Student: The target is the Tetracyclin repressor-like C-terminal domain-containing protein from an Akkermansiaceae bacterium.

Target sequence: MSDHPHLDSALPGFSEARGIIKGAGDSVFPLQYKGSKFDFYRFANRFRMAVRFRGISLAEFGEETEAGYSALTRVFFVWSVFERYSELAGDPPPYRQLLSLVPRIKLAALADHIERHDPERRLFDFLYEQSLEQNRGFLDRYRDGDRRGVVFYAAAIRHIYVHGHLTAHPNKCAAGNVESICHHLADFILELIRDDFSRRLAVAKSGS

Starting minibinder: SDEELDKALAEIFKEYEQYSKSIQKFLKKQSSSSSSSNSAPRKEFRAFAEQMLQIFGQMLEQEIELMQ

This is the structural model for those sequences.
């Protein structure tokens, strides 16, 4: 019986992974992670929070603007989880190990969705203008055709969040387009993390 | 080990301080901004910031509970 039903609902296999860690003397090594068991628990809790996030109430705004801020906030949480997970996986920017596991068709679908909802690149330009040099480099790679760079939209959104440039209408983008891009981006990243975790858990369970 | 737990707890409290500072920086920029066409009213940004601080606090409390 699961001691953490909400974590198991958000991240299937969490209790099994915890049991493996405990059976390995509190080591995350059987899951091929780096760091401590506490780094794993912090990741899992943040993953659960990102999955269960329901939005922000801004009663004095219209529904579209409120949904835009909520979607941007969702991406902020999701990127924070991804950063914790990439450290746990030992996969520093530009996250080549984690991104190599994503089918090319899924990357293309996300990029096409973003471009349909940002055809004049108003959101891209806003995020680019606010980004630091390193993240601009990653966004340049995306613009030049490297679709693995699409995840750096999320990094840029987290950056504007931290530095107070957050808006539901960047460069006059419709908040509904921002919302749609953010939710697809967040879903993509959460699925990537969940899939990699499931793969590592399966390996740990078969590693006798 | 108790030392690994103490280190993790110290990191959690440091992260809460960092989030709080980021939210305060956000509020300062919104209260002094005069030229952004995408600006929202200051009251709405305060409500947003307060909800975010509450969410961060709850998240970190749950992490502490999970570690114990």
């Amino acid at each position: 019986m699961s001691d953490h039903p909400h974590l198991d609902s958000a991240l299937p296999g969490f209790s099994e992974a915890r049991g493996i860690i405990k059976g390995a003397g509190d080591s995350v090594f059987p899951l091929q992670y780096k760091g401590s068991k506490f780094d794993f628990y912090r990741f899992a809790n943040r993953f659960r929070m990102a999955v269960r996030f329901r939005g922000i109430s801004l009663a004095e705004f219209g529904e579209e603007t409120e949904a835009g801020y909520s979607a941007l906030t969702r991406v902020f949480f999701v990127w924070s989880v991804f950063e914790r997970y990439s450290e746990l996986a030992g996969d520093p920017p530009p996250y080549r190990q984690l991104l190599s596991l994503v089918p090319r068709i899924k990357l293309a679908a996300l990029a096409d969705h973003i471009e349909r909802h940002d055809p004049e690149r108003r959101l891209f330009d806003f995020l680019y203008e606010q980004s630091l040099e390193q993240n601009r480099g990653f966004l340049d790679r995306y613009r030049d055709g490297d679709r693995r760079g699409v995840v750096f939209y999320a990094a840029a959104i987290r950056h504007i969040y931290v530095h107070g440039h957050l808006t539901a209408h960047p460069n006059k983008c419709a908040a509904g387009n921002v919302e749609s891009i953010c939710h697809h981006l967040a879903d993509f990243i959460l699925e990537l993390i969940r899939d990699d975790f499931s793969r590592r858990l399966a390996v740990a369970k078969s590693g006798s | 080990s108790d030392e690994e737990l103490d280190k993790a707890l110290a990191e959690i409290f440091k992260e809460y301080e960092q989030y709080s500072k980021s939210i305060q920086k956000f509020l300062k920029k919104q209260s002094s901004s005069s030229s952004s066409s995408n600006s929202a009213p200051r009251k709405e940004f305060r409500a947003f910031a307060e909800q975010m601080l509450q969410i961060f606090g709850q998240m970190l409390e749950q992490e502490i509970e999970l570690m114990q």

All structures and binding effects here are computed rather than measured, so however plausible, they remain predictions.

The first round changes binder Phe26 to Ser and Gln51 to Asn. Phe26 rests against target Gly164, while Gln51 touches target Ile56 and hydrogen-bonds to the Ser57 backbone. What happens?

Tutor: Predicted binding is about the same, so the starting design remains the current lead. Ser26 hydrogen-bonds to the target's Gly164 backbone, while the shorter Asn51 keeps Ile56 but loses the Ser57 bond. These effects may offset each other.

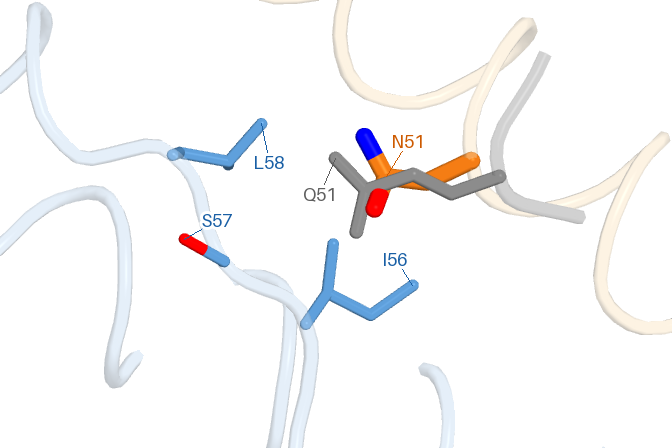
Binder Gln51 to Asn, with the old side chain in gray, the new one in orange and target Ile56, Ser57 and Leu58 in blue. Only one of the repeated predictions is pictured each time, with dashes for its possible hydrogen bonds; only those that persist from model to model count as bonds in the text.

Student: What about binder Lys29 to Tyr and Phe48 to Leu? Lys29 hydrogen-bonds to target His165, and Phe48 sits against target Ile56, Tyr161 and Leu166.

Tutor: The prediction is essentially unchanged, and neither change is kept. Tyr29 retains the hydrogen bond and lies against target Gly164 and His165, while Leu48 reaches only Ile56. Added contact at one site may make up for less at the other.

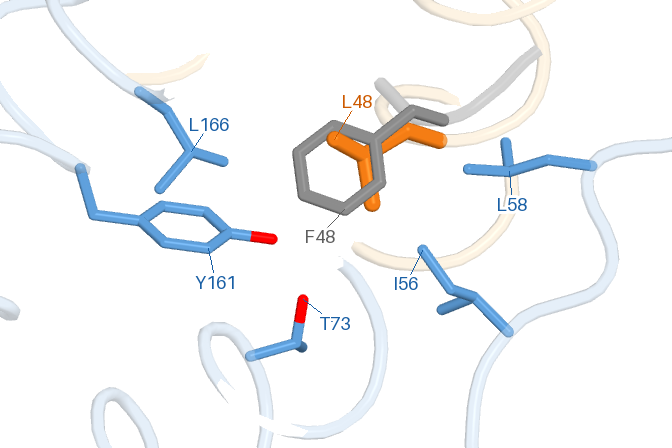
Binder Phe48 to Leu, with target Ile56, Leu58, Thr73, Tyr161 and Leu166.

Student: Next come binder Phe56 to Leu and Met67 to Arg. Phe56 contacts target Phe76 and Phe77, and Met67 contacts target Phe38 and Arg42.

Tutor: That gives a large predicted loss, and both are dropped. The binder cannot be placed reliably, so its new contacts are unknown. Leucine may fill the aromatic patch poorly, and arginine may be repelled by target Arg42.

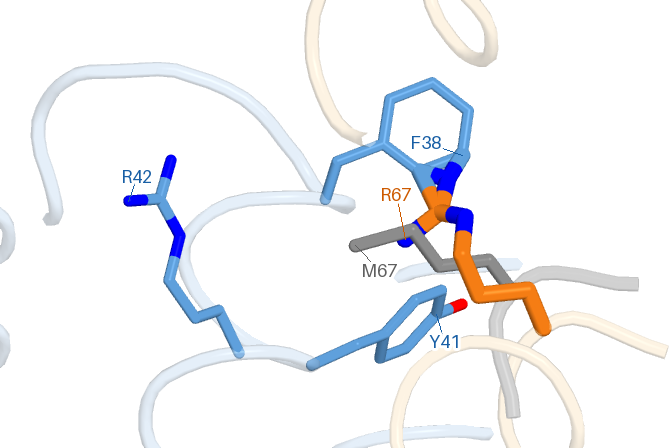
Binder Met67 to Arg, with target Phe38, Tyr41 and Arg42.

Student: And binder Met59 to Gln with Glu63 to Phe? Met59 touches target Arg46 and Met49. Glu63 touches target Asn45 and forms salt bridges with Arg42 and Arg46.

Tutor: A predicted loss, so the current lead stands. Again no trustworthy bound structure emerges. Phenylalanine cannot form those salt bridges, a plausible cause, though making position 59 polar could also contribute.

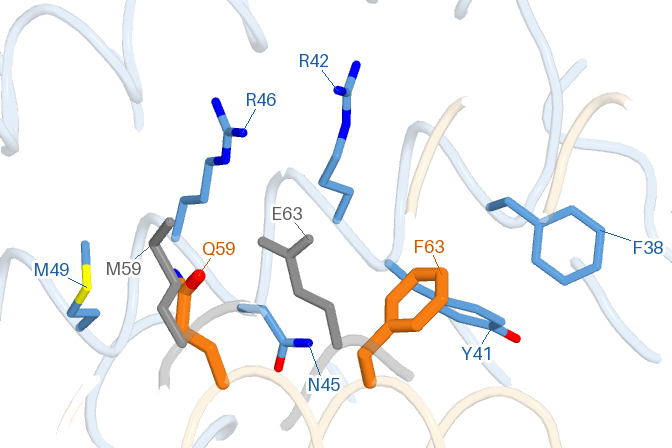
Binder Glu63 to Phe and Met59 to Gln, with target residues including Arg42, Asn45, Arg46 and Met49.

Student: How do binder Ile12 to Glu and Met59 to Tyr fare? Ile12 lies against target Arg42, and Met59 against target Arg46 and Met49.

Tutor: They come out about level in predicted binding and are not kept. Glu12 forms salt bridges with target Arg42 and Arg46, and Tyr59 contacts target Met49 and Phe77. Binder Glu15 and Glu63 already pair with those arginines, so another acid may add little.

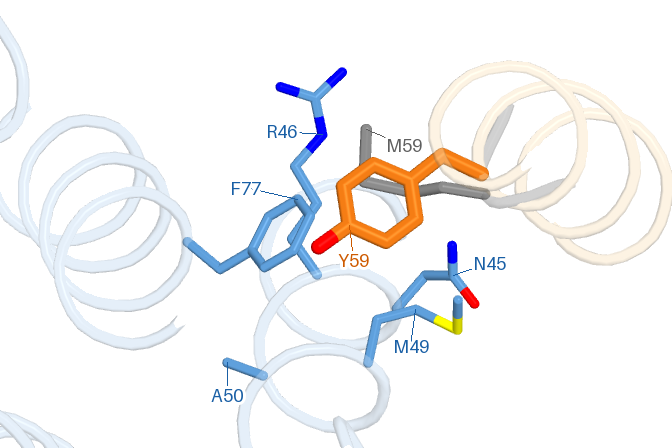
Binder Met59 to Tyr, with target residues including Arg46, Met49 and Phe77.

Student: This round changes binder Lys43 to Glu and Leu60 to Tyr. Lys43 has a salt bridge to target Glu60, while binder Leu60 has no consistent target contact.

Tutor: No real shift is predicted, and the current lead stays. Glu43 loses the bridge, and Tyr60 only grazes target Arg46. That bridge seems dispensable, as surface salt bridges often are.

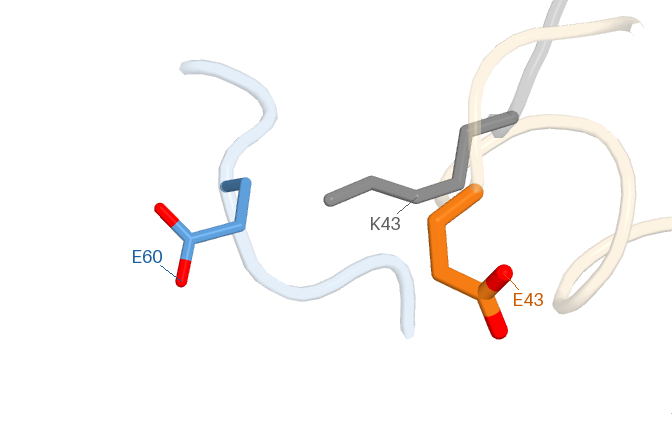
Binder Lys43 to Glu, with target Glu60.

Student: What of binder Met52 to Tyr and Met67 to Asn? Met52 sits among target Thr73, Phe76, Phe77 and Tyr161, and Met67 against target Phe38 and Arg42.

Tutor: The predicted loss is large, and both are discarded. With no dependable model of the complex, the cause is uncertain. Tyrosine may be too bulky or polar for the site at 52. Both rounds with a polar replacement for Met67 fare badly, hinting that its nonpolar contact matters, but neither isolates it.

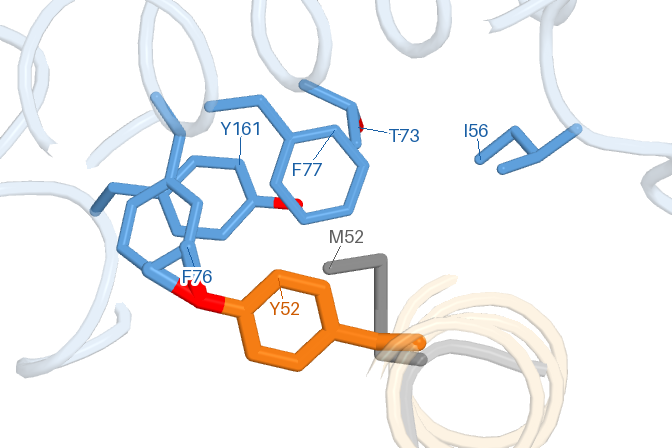
Binder Met52 to Tyr, with target Ile56, Thr73, Phe76, Phe77 and Tyr161.

Student: Now binder Gln30 to Lys and Leu66 to Val. Gln30 has no lasting target contact, and Leu66 touches target His4, Leu7 and Tyr41.

Tutor: This is a predicted gain, and both enter the current lead. Lys30 hydrogen-bonds to the backbone of target Leu166, and Val66 touches target Met1 and Tyr41. Binder Ile23 also meets target Tyr161, and binder Lys29 settles against target Gly164 and His165. Lysine's long reach may help secure the first helix to that loop, though either change could be responsible.

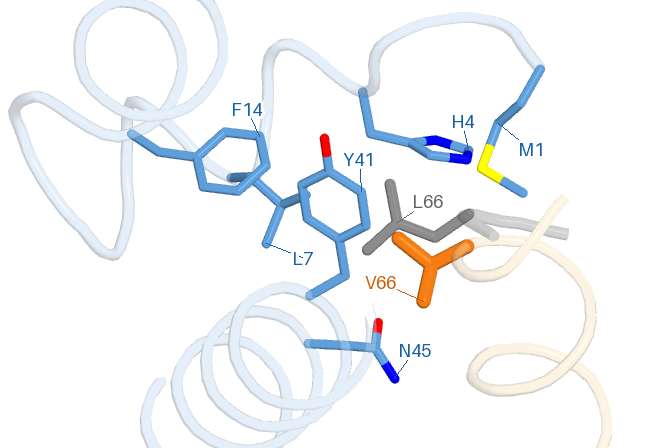
Binder Leu66 to Val, with target residues including Met1, His4, Leu7 and Tyr41.

Student: What follows from binder Ile12 to Ala and Glu63 to Asp? Ile12 contacts target Arg42, and Glu63 pairs with target Arg42 and Arg46.

Tutor: The pair brings a predicted gain and is carried forward. Asp63 keeps the salt bridges and adds a hydrogen bond to target Asn45, while Ala12 only brushes Arg42. The shorter acid may fit this polar cluster better, although alanine's share is unknown.

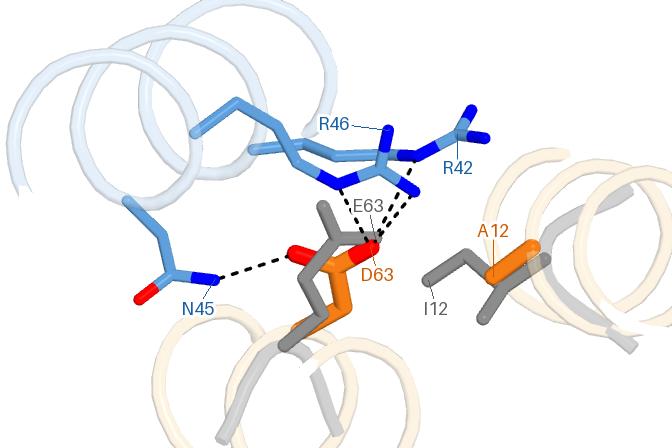
Binder Glu63 to Asp and Ile12 to Ala, with target Arg42, Asn45 and Arg46.

Student: Next are binder Glu15 to Gln and Phe56 to Leu. Glu15 forms salt bridges with target Arg42, Arg46 and Arg84, and Phe56 meets target Phe76 and Phe77.

Tutor: A loss is predicted, so neither stays. Gln15 has just a hydrogen bond to target Arg46, and Leu56 hardly reaches target Phe77. Lost charge pairing and lost aromatic contact could both matter.

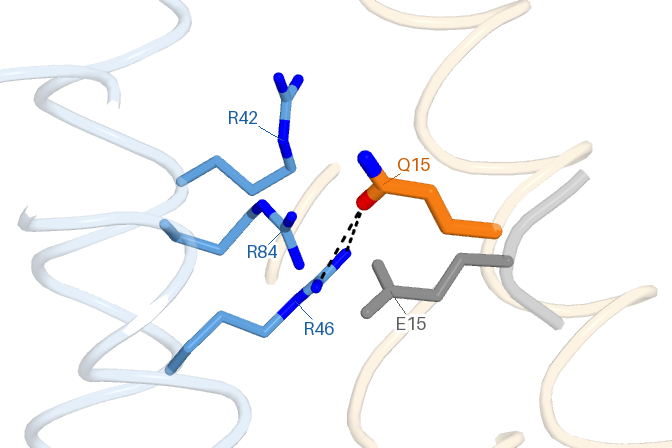
Binder Glu15 to Gln, with target Arg42, Arg46 and Arg84.

Student: And binder Tyr19 to Val with Gln62 to Pro? Tyr19 lies against target Phe76 and hydrogen-bonds to Ser80, while Gln62 hydrogen-bonds to target Arg48.

Tutor: They produce a large predicted loss and are set aside. The binder's placement is too uncertain to read contacts from. Proline may distort the second helix, and valine has neither tyrosine's ring nor its hydroxyl.

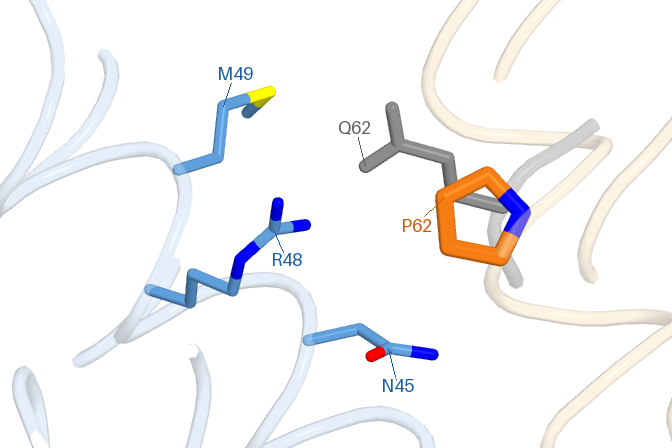
Binder Gln62 to Pro, with target Asn45, Arg48 and Met49.

Student: How about binder Ile23 to Val and Asp63 to Ser? Ile23 now only skims target Tyr161, while Asp63 bonds with target Arg42, Asn45 and Arg46.

Tutor: Here too the predicted loss is large, leaving the current lead in place. No reliable complex is modelled. Removing the charge at 63 seems a likelier cause than trimming a marginal contact, but valine is also a poorer helix former.

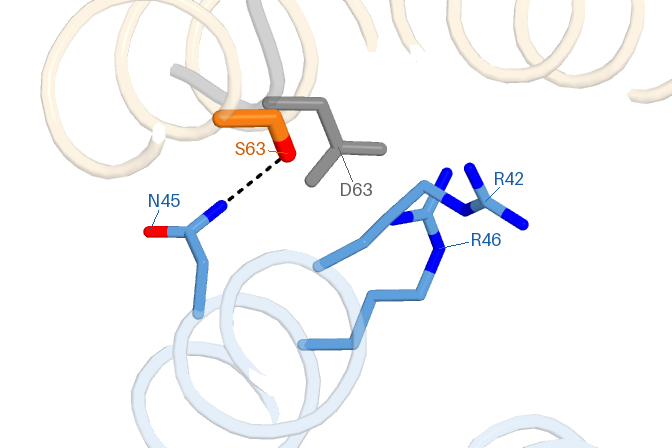
Binder Asp63 to Ser, with target Arg42, Asn45 and Arg46.

Student: This round changes binder Phe48 to Leu and Asp63 to Glu. Phe48 touches target Ile56, Leu58 and Leu166, and Asp63 has the same partners as before.

Tutor: The result is a predicted loss, and neither is kept. Leu48 contacts target Ile56 and Tyr161. Glu63 retains the salt bridges but lacks the bond to target Asn45. Since Leu48 appears in an earlier neutral pair, suspicion leans toward the longer acid, though the surrounding sequence differs.

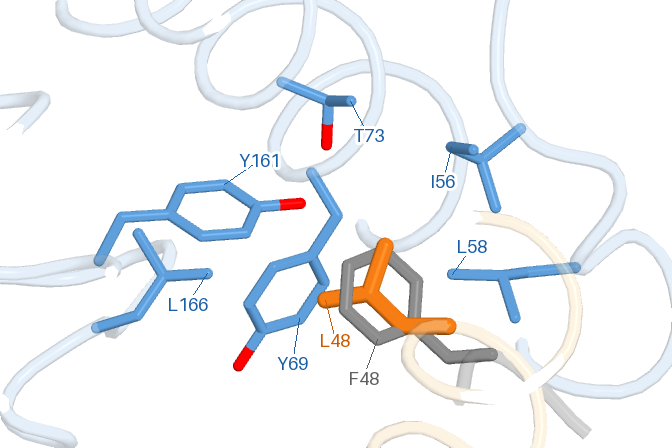
Binder Phe48 to Leu, with target residues including Ile56, Leu58, Tyr161 and Leu166.

Student: What about binder Tyr19 to Gln and Asp63 to Gln? Tyr19 engages target Phe76 and Ser80, and Asp63 engages target Arg42, Asn45 and Arg46.

Tutor: The current lead holds, as this is a predicted loss. Gln19 makes only faint contact with target Arg46, and Gln63 rests against target Arg42 without salt bridges. Losing the ring, the charge or both probably explains it.

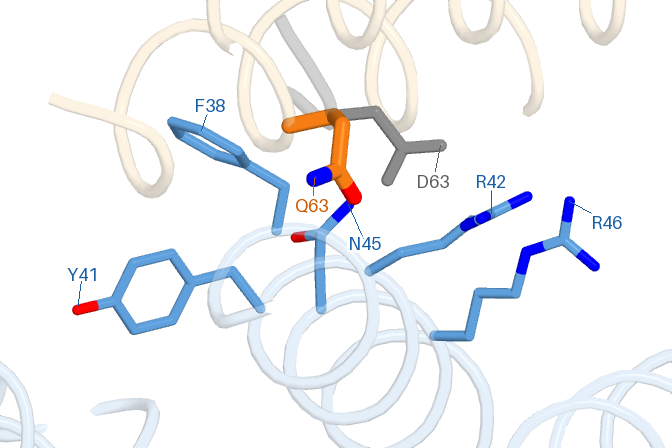
Binder Asp63 to Gln, with target residues including Arg42, Asn45 and Arg46.

Student: And binder Phe48 to Tyr with Val66 to Ser? Phe48 contacts target Ile56, Leu58 and Leu166, and Val66 contacts target Tyr41.

Tutor: Together they yield a predicted gain, and both are kept. Tyr48 stays against target Ile56 and Leu58 and hydrogen-bonds to Thr73 and Tyr161. Ser66 hydrogen-bonds to target Asn45. Each new hydroxyl appears to find a polar partner, so either may contribute.

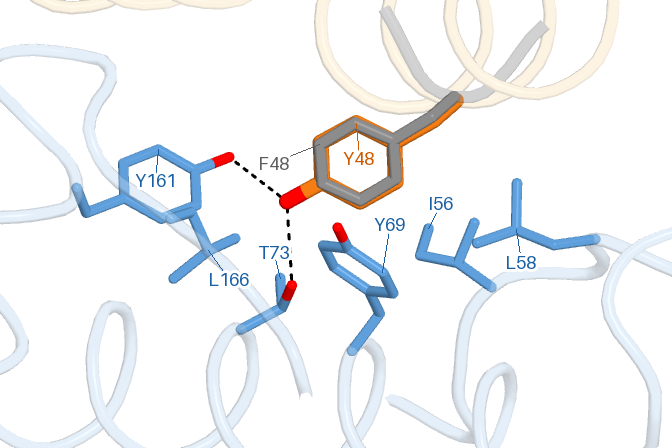
Binder Phe48 to Tyr, with target residues including Ile56, Leu58, Thr73 and Tyr161.

Student: Which design is best overall?

Tutor: The one carrying Ile12 to Ala, Gln30 to Lys, Phe48 to Tyr, Glu63 to Asp and Leu66 to Ser, by way of Val. It shows a large predicted gain over the start, with a confidently modelled interface.

Final sequence: SDEELDKALAEAFKEYEQYSKSIQKFLKKKSSSSSSSNSAPRKEFRAYAEQMLQIFGQMLEQDIESMQ

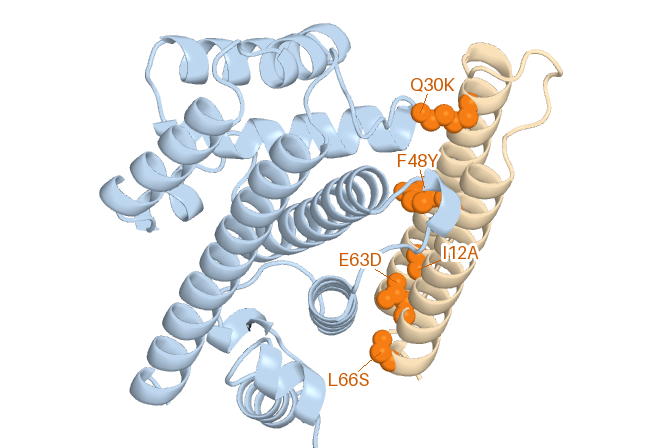
The final complex, with the target in pale blue, the binder in pale orange and side chains that differ from the start as orange spheres.

Student: So what does this target want from a binder?

Tutor: Changes come in pairs, so single-position lessons are inferences. The predictions favor acids at binder positions 15 and 63, facing target Arg42 and Arg46, especially Asp63, which also bonds to target Asn45. They favor keeping binder Tyr19, Met52 and Phe56 over the patch around target Phe76 and Phe77, and binder Met67 against target Phe38. They also favor well-placed hydrogen bonds: binder Lys30 to the target's Leu166 backbone, Tyr48 to target Thr73 and Tyr161, and a small Ser66 to target Asn45.

Binder positions 12 and 43 appear more forgiving. The predictions argue against neutral residues at 15 or 63, removing the rings at 19 or 56, tyrosine at 52, polar residues at 67, and proline within the helix at 62.